Designing a nanobody against a DUF3224 protein

The target is a DUF3224 domain-containing protein from Myxococcia, or possibly one domain of it.

Target sequence: MKMDITMTYSFDGWDEKAIHEAEGELKMARAEVKKSYTGGFEGKGMLEYTMVYLKEGKASYTGLERMVGSIGDKQGSFVVRDIGIYEDAKAVGRFEILAESGTGDFVGIRGQGEYGLGESGGEYKITWKVAFVNS

Starting nanobody, numbered sequentially rather than by an antibody scheme: DVQLVESGGGLVQAGGSLGLSCAASGTTYRNWMPGWYRQAPGKQREMVATSIGELFTNYADSAKGRFTISRDNAKNTVYLQMNSLKPEDTAVYYCNYKFNVNKDETASYWGQGTQVTVSS

Predicted structure:
């Protein structure tokens, strides 16, 4: 079964700490991030980013997010890998739902794709292509 | 016991500039999403600019290209530089300070507001 899910998310928390910071060198940081989702996915995300600040206003990031919630009448959790670049108030990157990470009704969930997030009136709206592996 | 001191508001002619600041005291917790919001007469309070982490920013469409949010973490202070001001920017501007009390709770504090009036 394949479907597109469109969701909106907001941040519930962001706890960032430097993991490397020295004069004349690029700063690296780690952030523990909490999100709330509404729409095609309803639920919460707990995410850890590792980031490098490449220049003023630009960072490269990678992260893993555990999402717990529902898609319609399906409930459970899964893990997403997120890799991207933030520049000029826009995040561009890609995601991958990690195989074998689904629990509950999300057993067999798959998904991957690219995204671009920009200005949308203060909300973060994304659409993901999701599939369930037949067994 | 968290106190926010806003400053920098006032009267300015269209095309002018103002810089707002908001200093927080009474806490050692980091402001993880500093933000500026405004409320014009007869309107709901709206987001103007927010910042997350060291560089991730979000601006309302009406502010993009004209306003710049910035922060000084050592002084626990957030700034809003407003350029090319228009009469429709007239509003009370509020700063917002957020921190995590613990893993399950986020506290949110608002300033008292500072009036910005832009004359044509």
């Amino acid at each position: 079964m394949k479907m597109d899910i469109t969701m909106t998310y907001s941040f519930d928390g962001w706890d960032e700490k430097a993991i490397h910071e020295a004069e004349g060198e690029l700063k690296m940081a780690r952030a523990e991030v909490k999100k709330s989702y509404t729409g095609g996915f309803e639920g919460k995300g707990m995410l850890e980013y590792t980031m490098v600040y490449l220049k003023e206003g630009k960072a490269s990031y990678t992260g893993l997010e555990r999402m717990v919630g529902s898609i319609g009448d399906k409930q459970g959790s899964f893990v997403v890998r997120d890799i991207g670049i933030y520049e000029d108030a826009k995040a561009v990157g890609r995601f991958e739902i990690l195989a074998e990470s689904g629990t509950g009704d999300f057993v067999g969930i798959r998904g991957q794709g690219e995204y671009g997030l920009g200005e949308s009136g203060g909300e973060y709206k994304i659409t993901w292509k999701v599939a369930f592996v037949n067994s | 016991d968290v106190q926010l001191v806003e400053s920098g508001g006032g009267l300015v002619q269209a095309g002018g500039s103002l810089g707002l600041s908001c200093a927080a005291s009474g806490t050692t917790y980091r402001n993880w999403m500093p933000g500026w919001y405004r409320q014009a007469p007869g309107k709901q309070r709206e987001m103007v600019a927010t910042s997350i982490g060291e560089l991730f920013t979000n601006y309302a469409d009406s502010a993009k290209g004209r306003f710049t949010i910035s922060r000084d973490n050592a002084k626990n202070t957030v700034y809003l530089q407003m350029n090319s001001l228009k009469p429709e920017d007239t509003a009370v501007y509020y700063c917002n300070y957020k921190f995590n009390v613990n893993k399950d709770e986020t506290a949110s504090y608002w300033g008292q507001g500072t009036q910005v009036t832009v004359s044509s």

All structures and binding effects here are computed predictions, not measurements.

The first round makes Y59N in the nanobody's CDR2, and predicted affinity is about the same. Tyr59 only grazes the target's Glu119. Asn59 hydrogen bonds to it through its own backbone, but the binder's Thr106 loses a hydrogen bond, so the changes may cancel. The starting sequence remains the template, the best design so far.

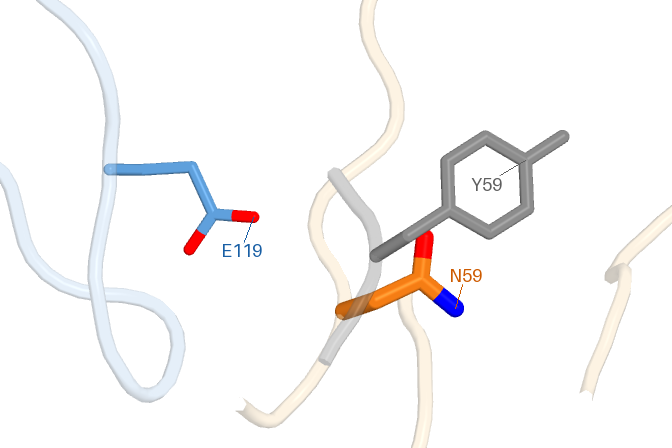
Y59N beside the target's Glu119, with the old side chain gray, the new one orange and target residues blue. Dashes in these pictures mark polar contacts in a single prediction; a bond that most other predictions lack is treated as absent in the text.

Round two, N31A in CDR1, brings a predicted gain. Neither Asn31 nor Ala31 touches the target steadily. The binder's Lys64 picks up a hydrogen bond to the backbone of target Glu119, but the contacts do not explain how. Ala31 joins the template.

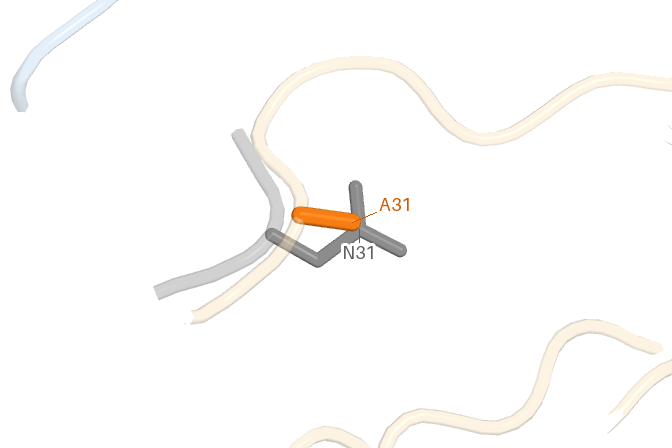
N31A, with no target residue near enough to draw.

With N100Y in CDR3, predicted affinity increases. Asn100 hydrogen bonds to the backbone of the target's Trp14. Tyr100 does too, and also lies against Gly13, Trp14 and Asp15. Glycine leaves a strand's surface open, which probably suits a flat ring. The binder's Arg30 gains a salt bridge to target Asp15, while its Lys103 and Asp104 let go of target Lys34. The mutation is kept.

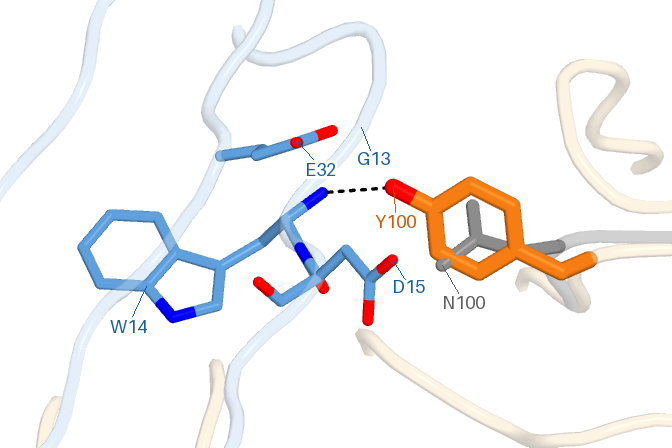
N100Y with the target's Gly13, Trp14, Asp15 and Glu32.

Next comes Y59W, which is predicted to bind more weakly. In the current template, Tyr59 rests on the target's Ala89 and shares a backbone hydrogen bond with Gly122. Trp59 does neither and merely brushes Glu119. The binder's Phe56 and Thr57 also lose contacts with target Met51 and Tyr86, suggesting that the larger ring unsettles CDR2. Tyr59 stays.

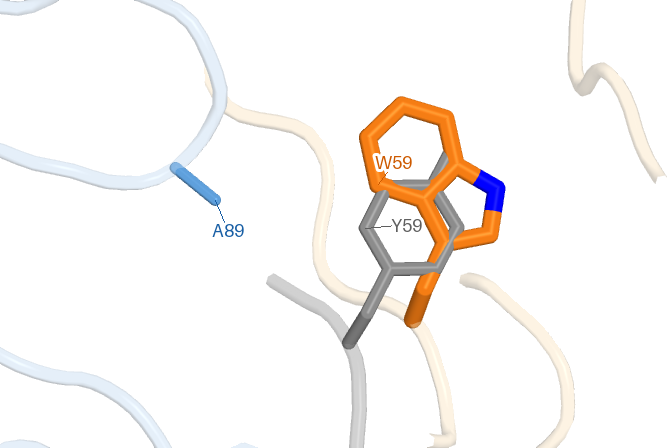
Y59W near the target's Ala89.

Round five pairs F56R with T57P in CDR2, and the result is a large predicted loss. In the template, Phe56 sits against the target's Trp14, Met51 and Tyr86, and Thr57 hydrogen bonds to Tyr86 through both backbone and side chain. The mutant cannot be placed reliably on the target. Arginine brings charge to a greasy patch and proline lacks a backbone NH, so either could be responsible. Both are dropped.

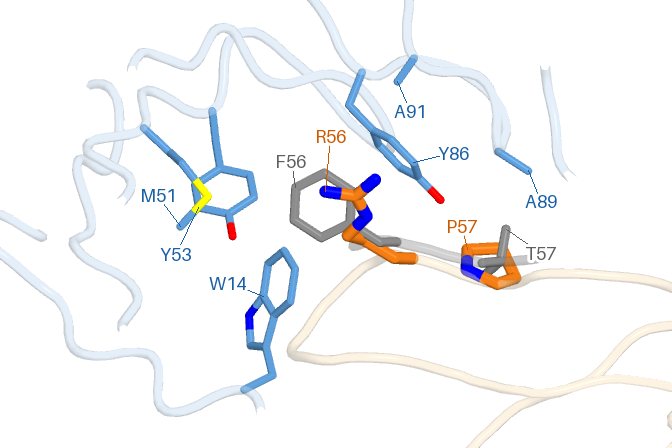
F56R and T57P with the target's Trp14, Met51, Tyr53, Tyr86, Ala89 and Ala91.

The same loop then takes L55I and T57V, and is predicted to bind more tightly. Like leucine, Ile55 nestles among the target's Tyr53, Gly57, Lys58, Ala59 and Tyr86, and it adds a hydrogen bond from its backbone to Tyr86. Val57 gives up threonine's hydroxyl bond to Tyr86, keeps the backbone one and leans on Ala89. The binder's Phe56 now reaches target Tyr53 as well. Branched, nonpolar side chains seem to suit this patch, though the credit cannot be divided. Both enter the template.

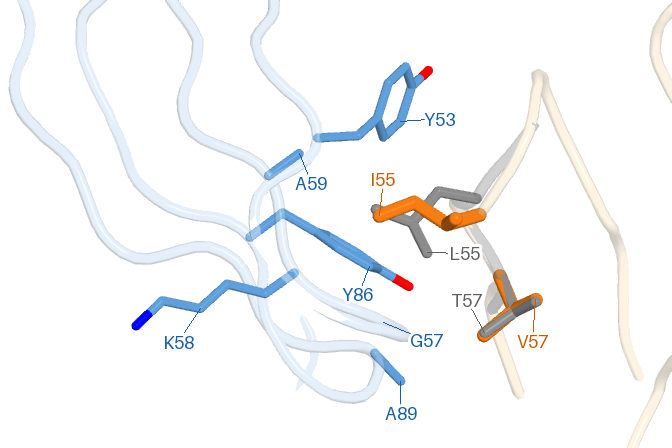
L55I and T57V with the target's Tyr53, Gly57, Lys58, Ala59, Tyr86 and Ala89.

Combining P34V in CDR1 with N58M in CDR2 leaves predicted affinity essentially unchanged. Position 34 has no lasting target contact either way. Asn58 hydrogen bonds to the backbone of the target's Gly122 and touches Gly122 and Tyr124, whereas Met58 lies along Glu123 and Tyr124. Nonpolar contact may make up for the missing bond. Neither mutation is adopted.

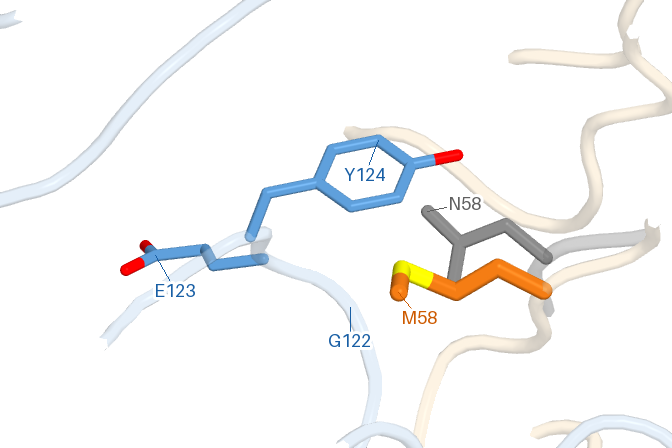
N58M with the target's Gly122, Glu123 and Tyr124.

Round eight tests N58M with E54T, also in CDR2, and predicted binding holds level. Glu54 forms a salt bridge with the target's Lys27 but sits near the like-charged Glu16. Thr54 gives up both the attraction and the repulsion, and hydrogen bonds to Glu16 and Tyr53. Met58 again lacks asparagine's hydrogen bond, here resting on Gly122 and Tyr124. The template stands.

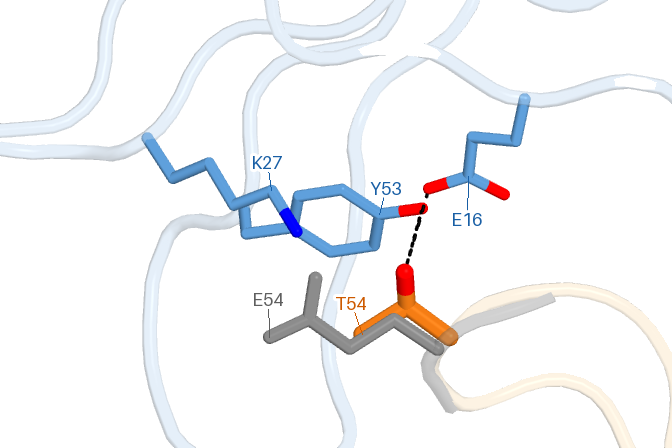
E54T with the target's Glu16, Lys27 and Tyr53.

After I52G in CDR2, predicted affinity is far lower. Ile52 presses on the target's Phe11 and Trp14, and glycine has no side chain to reach them. The binder's Met33 comes into contact with Phe11, evidently without compensating. The mutation probably leaves a hydrophobic gap and may loosen the loop, and it is discarded.

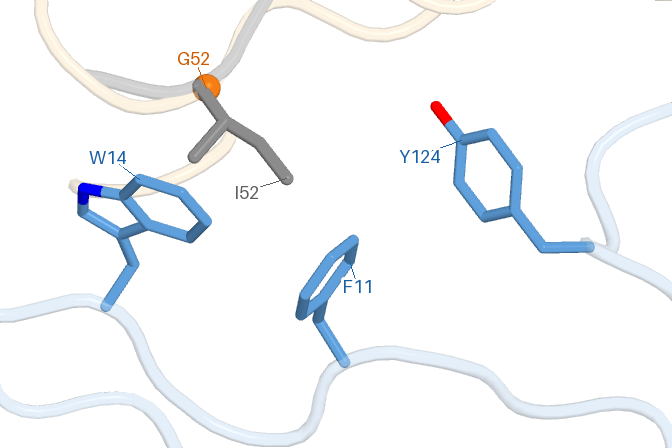
I52G with the target's Phe11, Trp14 and Tyr124.

N58D is predicted to bind worse. Asp58 touches and hydrogen bonds to the target's Tyr124, but loses asparagine's hold on Gly122. The binder's Asp61 also comes away from target Ser120 and Gly121. Since uncharged methionine appears tolerated without the Gly122 bond, the negative charge is the likelier problem. Asn58 remains.

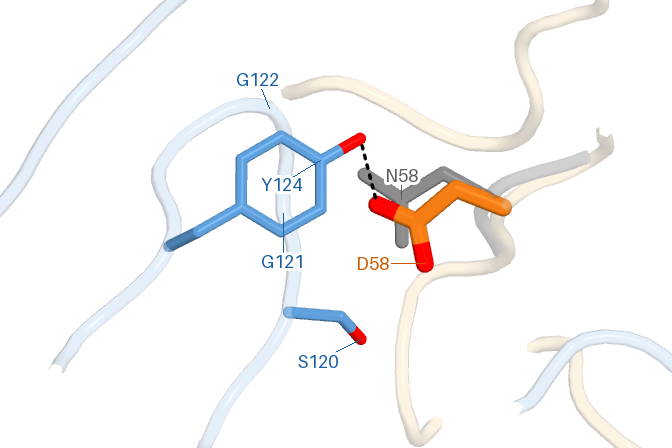
N58D with the target's Ser120, Gly121, Gly122 and Tyr124.

Round eleven, Y59G, gives a predicted loss. Tyrosine's contact with the target's Ala89 disappears, and Gly59 only skims Gly122. Tryptophan lost Ala89 too, so that contact may matter, while the neutral asparagine swap came when Tyr59 was not yet making it. The template keeps its tyrosine.

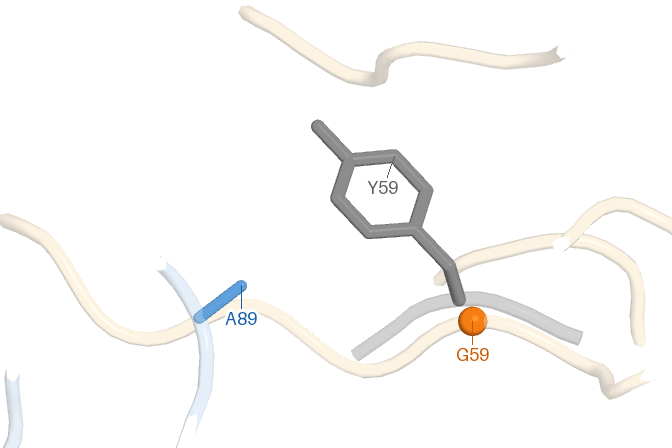
Y59G near the target's Ala89.

On its own, E54T makes no appreciable difference to predicted affinity. Thr54 stays against the target's Tyr53 and replaces the salt bridge with hydrogen bonds to Glu16 and Lys27. A neutral hydroxyl between opposite charges seems an even trade, which suggests N58M was also roughly neutral in round eight. Glu54 is retained.

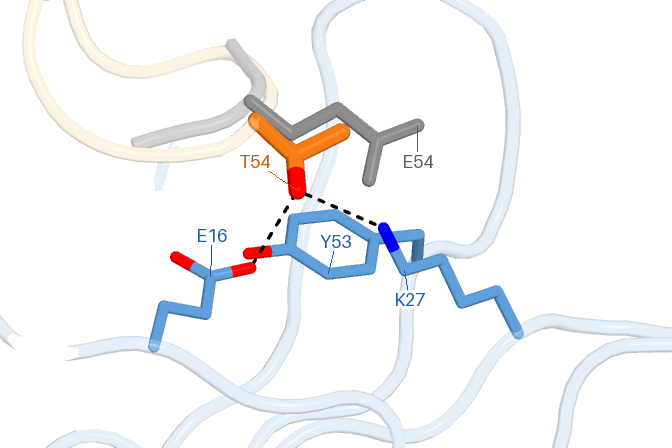
E54T with the target's Glu16, Lys27 and Tyr53.

Shortening that side chain with E54D yields neither a predicted gain nor a loss. Asp54 still pairs with the target's Lys27, touches Tyr53 and lies close to Glu16. The balance of charges is preserved, and the template does not change.

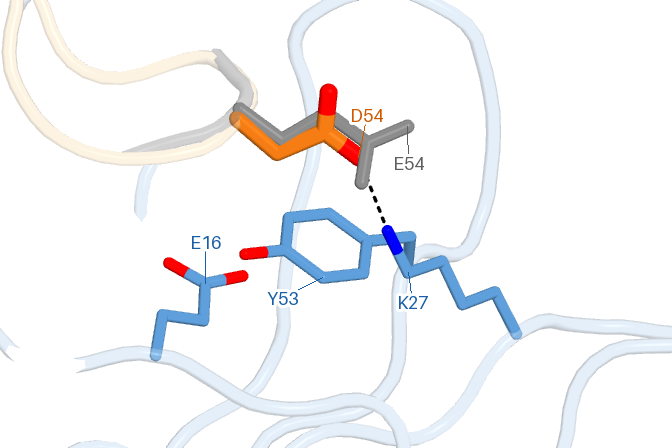
E54D with the target's Glu16, Lys27 and Tyr53.

Round fourteen makes R30Y in CDR1 and I55Y in CDR2, and predicted affinity decreases sharply. No trustworthy bound arrangement emerges. Tyr30 cannot form arginine's salt bridge with the target's Asp15, and Tyr55 may be too bulky for isoleucine's niche between target Tyr53 and Tyr86. Their effects cannot be separated, and neither is kept.

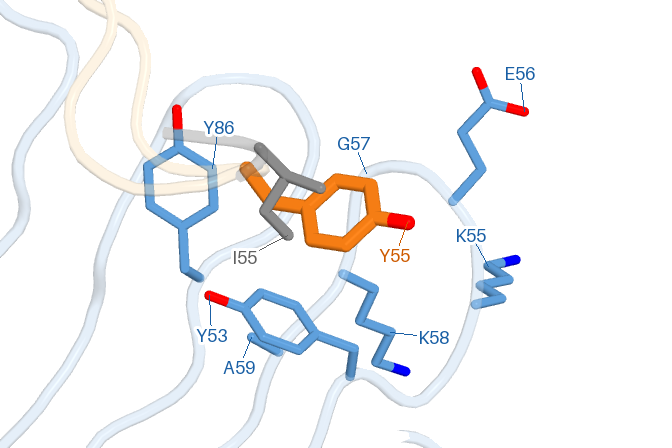
I55Y with the target's Tyr53, Lys55, Glu56, Gly57, Lys58, Ala59 and Tyr86.

With I52L and N58M together, predicted affinity is lower. Leu52 still meets the target's Phe11 and Trp14, and Met58 touches Phe11, Glu123 and Tyr124. But CDR1 rearranges: Ala31 and Met33 gain contacts while Trp32 leaves the target's Phe11, Asp12 and Gly13. Given the earlier N58M results, leucine's different branching is a plausible cause, though it is not tested alone. The pair is set aside.

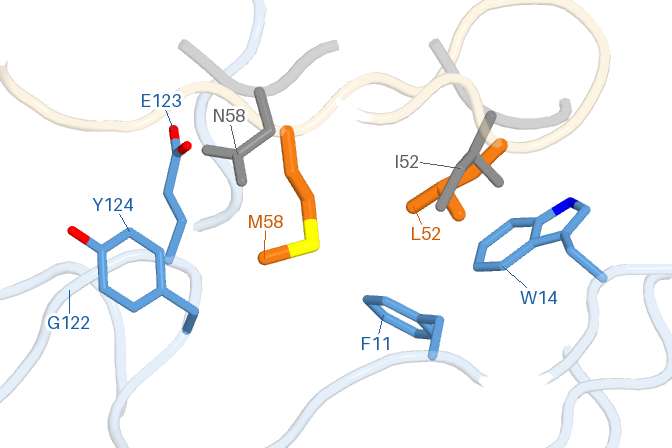
I52L and N58M with the target's Phe11, Trp14, Gly122, Glu123 and Tyr124.

Y29G in CDR1 is predicted to bind about as well as the template. Neither residue has a steady contact with the target, so the ring appears dispensable. A salt bridge from the binder's Asp104 to target Lys34 returns without evident benefit, and Tyr29 is left in place.

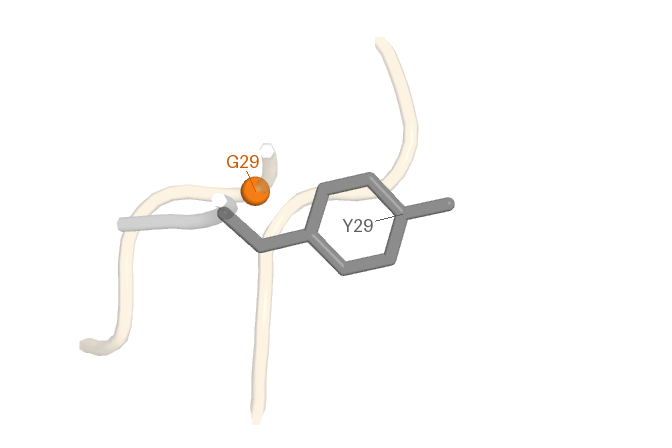
Y29G, with no target residue close enough to show.

Round seventeen combines I52Y and F56L, for a predicted loss. Tyr52 stays on the target's Phe11 and Trp14 and adds a hydrogen bond to Tyr124. Leu56 keeps Trp14 and Tyr86 but misses Met51, Tyr53 and Ala59, all of which phenylalanine reaches. The binder's Asn58 and Met47 also lose target Gly122. Crowding at 52, underfilling at 56 or both could explain it, and the template is unchanged.

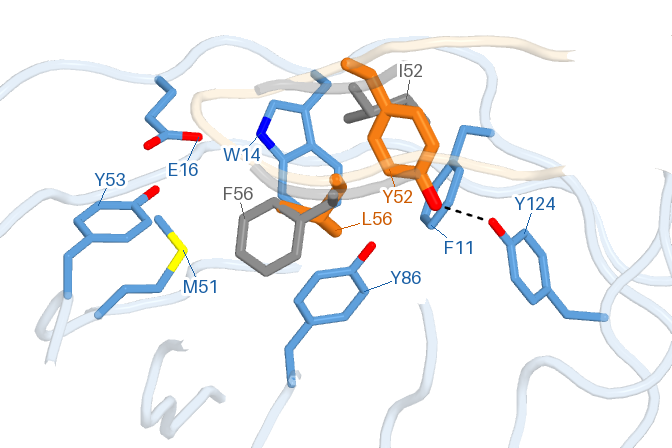
I52Y and F56L with the target's Phe11, Trp14, Glu16, Met51, Tyr53, Tyr86 and Tyr124.

The best design overall is the template from round six, carrying N31A, L55I, T57V and N100Y. It is predicted to bind far better than the start, with a confidently modelled interface.

Final sequence: DVQLVESGGGLVQAGGSLGLSCAASGTTYRAWMPGWYRQAPGKQREMVATSIGEIFVNYADSAKGRFTISRDNAKNTVYLQMNSLKPEDTAVYYCNYKFYVNKDETASYWGQGTQVTVSS

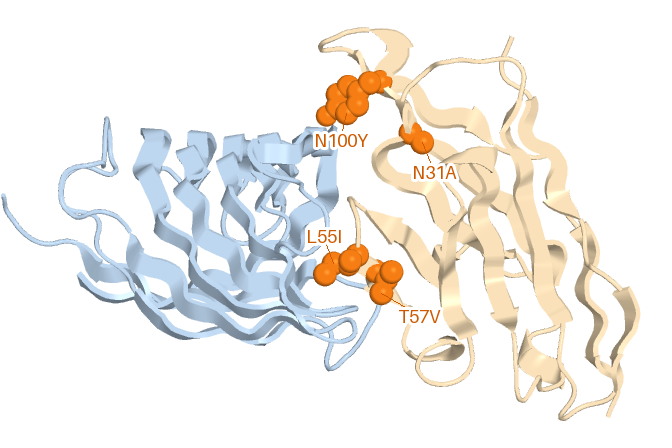
The final complex, with the target pale blue, the binder pale orange and side chains that differ from the start as orange spheres.

The predictions favor a closely fitted, hydrophobic CDR2. That means Ile52 on the target's Phe11 and Trp14, Ile55 between its Tyr53 and Tyr86, Phe56 spanning its Trp14, Met51 and Tyr86, and Val57 and Tyr59 on its Ala89. The binder's backbone at 55 and 57 should stay free to hydrogen bond to target Tyr86. Along the target strand from Phe11 to Asp15, the favored design lays the rings of Trp32 and Tyr100, with Arg30 pairing with Asp15. Ala31 is also preferred, for unclear reasons.

There is more freedom at binder position 54, which accepts Glu, Asp or Thr, and at 58, where uncharged Asn or Met appears to serve. The predictions argue against glycine at 52, aspartate at 58, and glycine or tryptophan at 59. From paired mutations only, they also caution against leucine or tyrosine at 52, tyrosine at 30 or 55, arginine or leucine at 56, and proline at 57.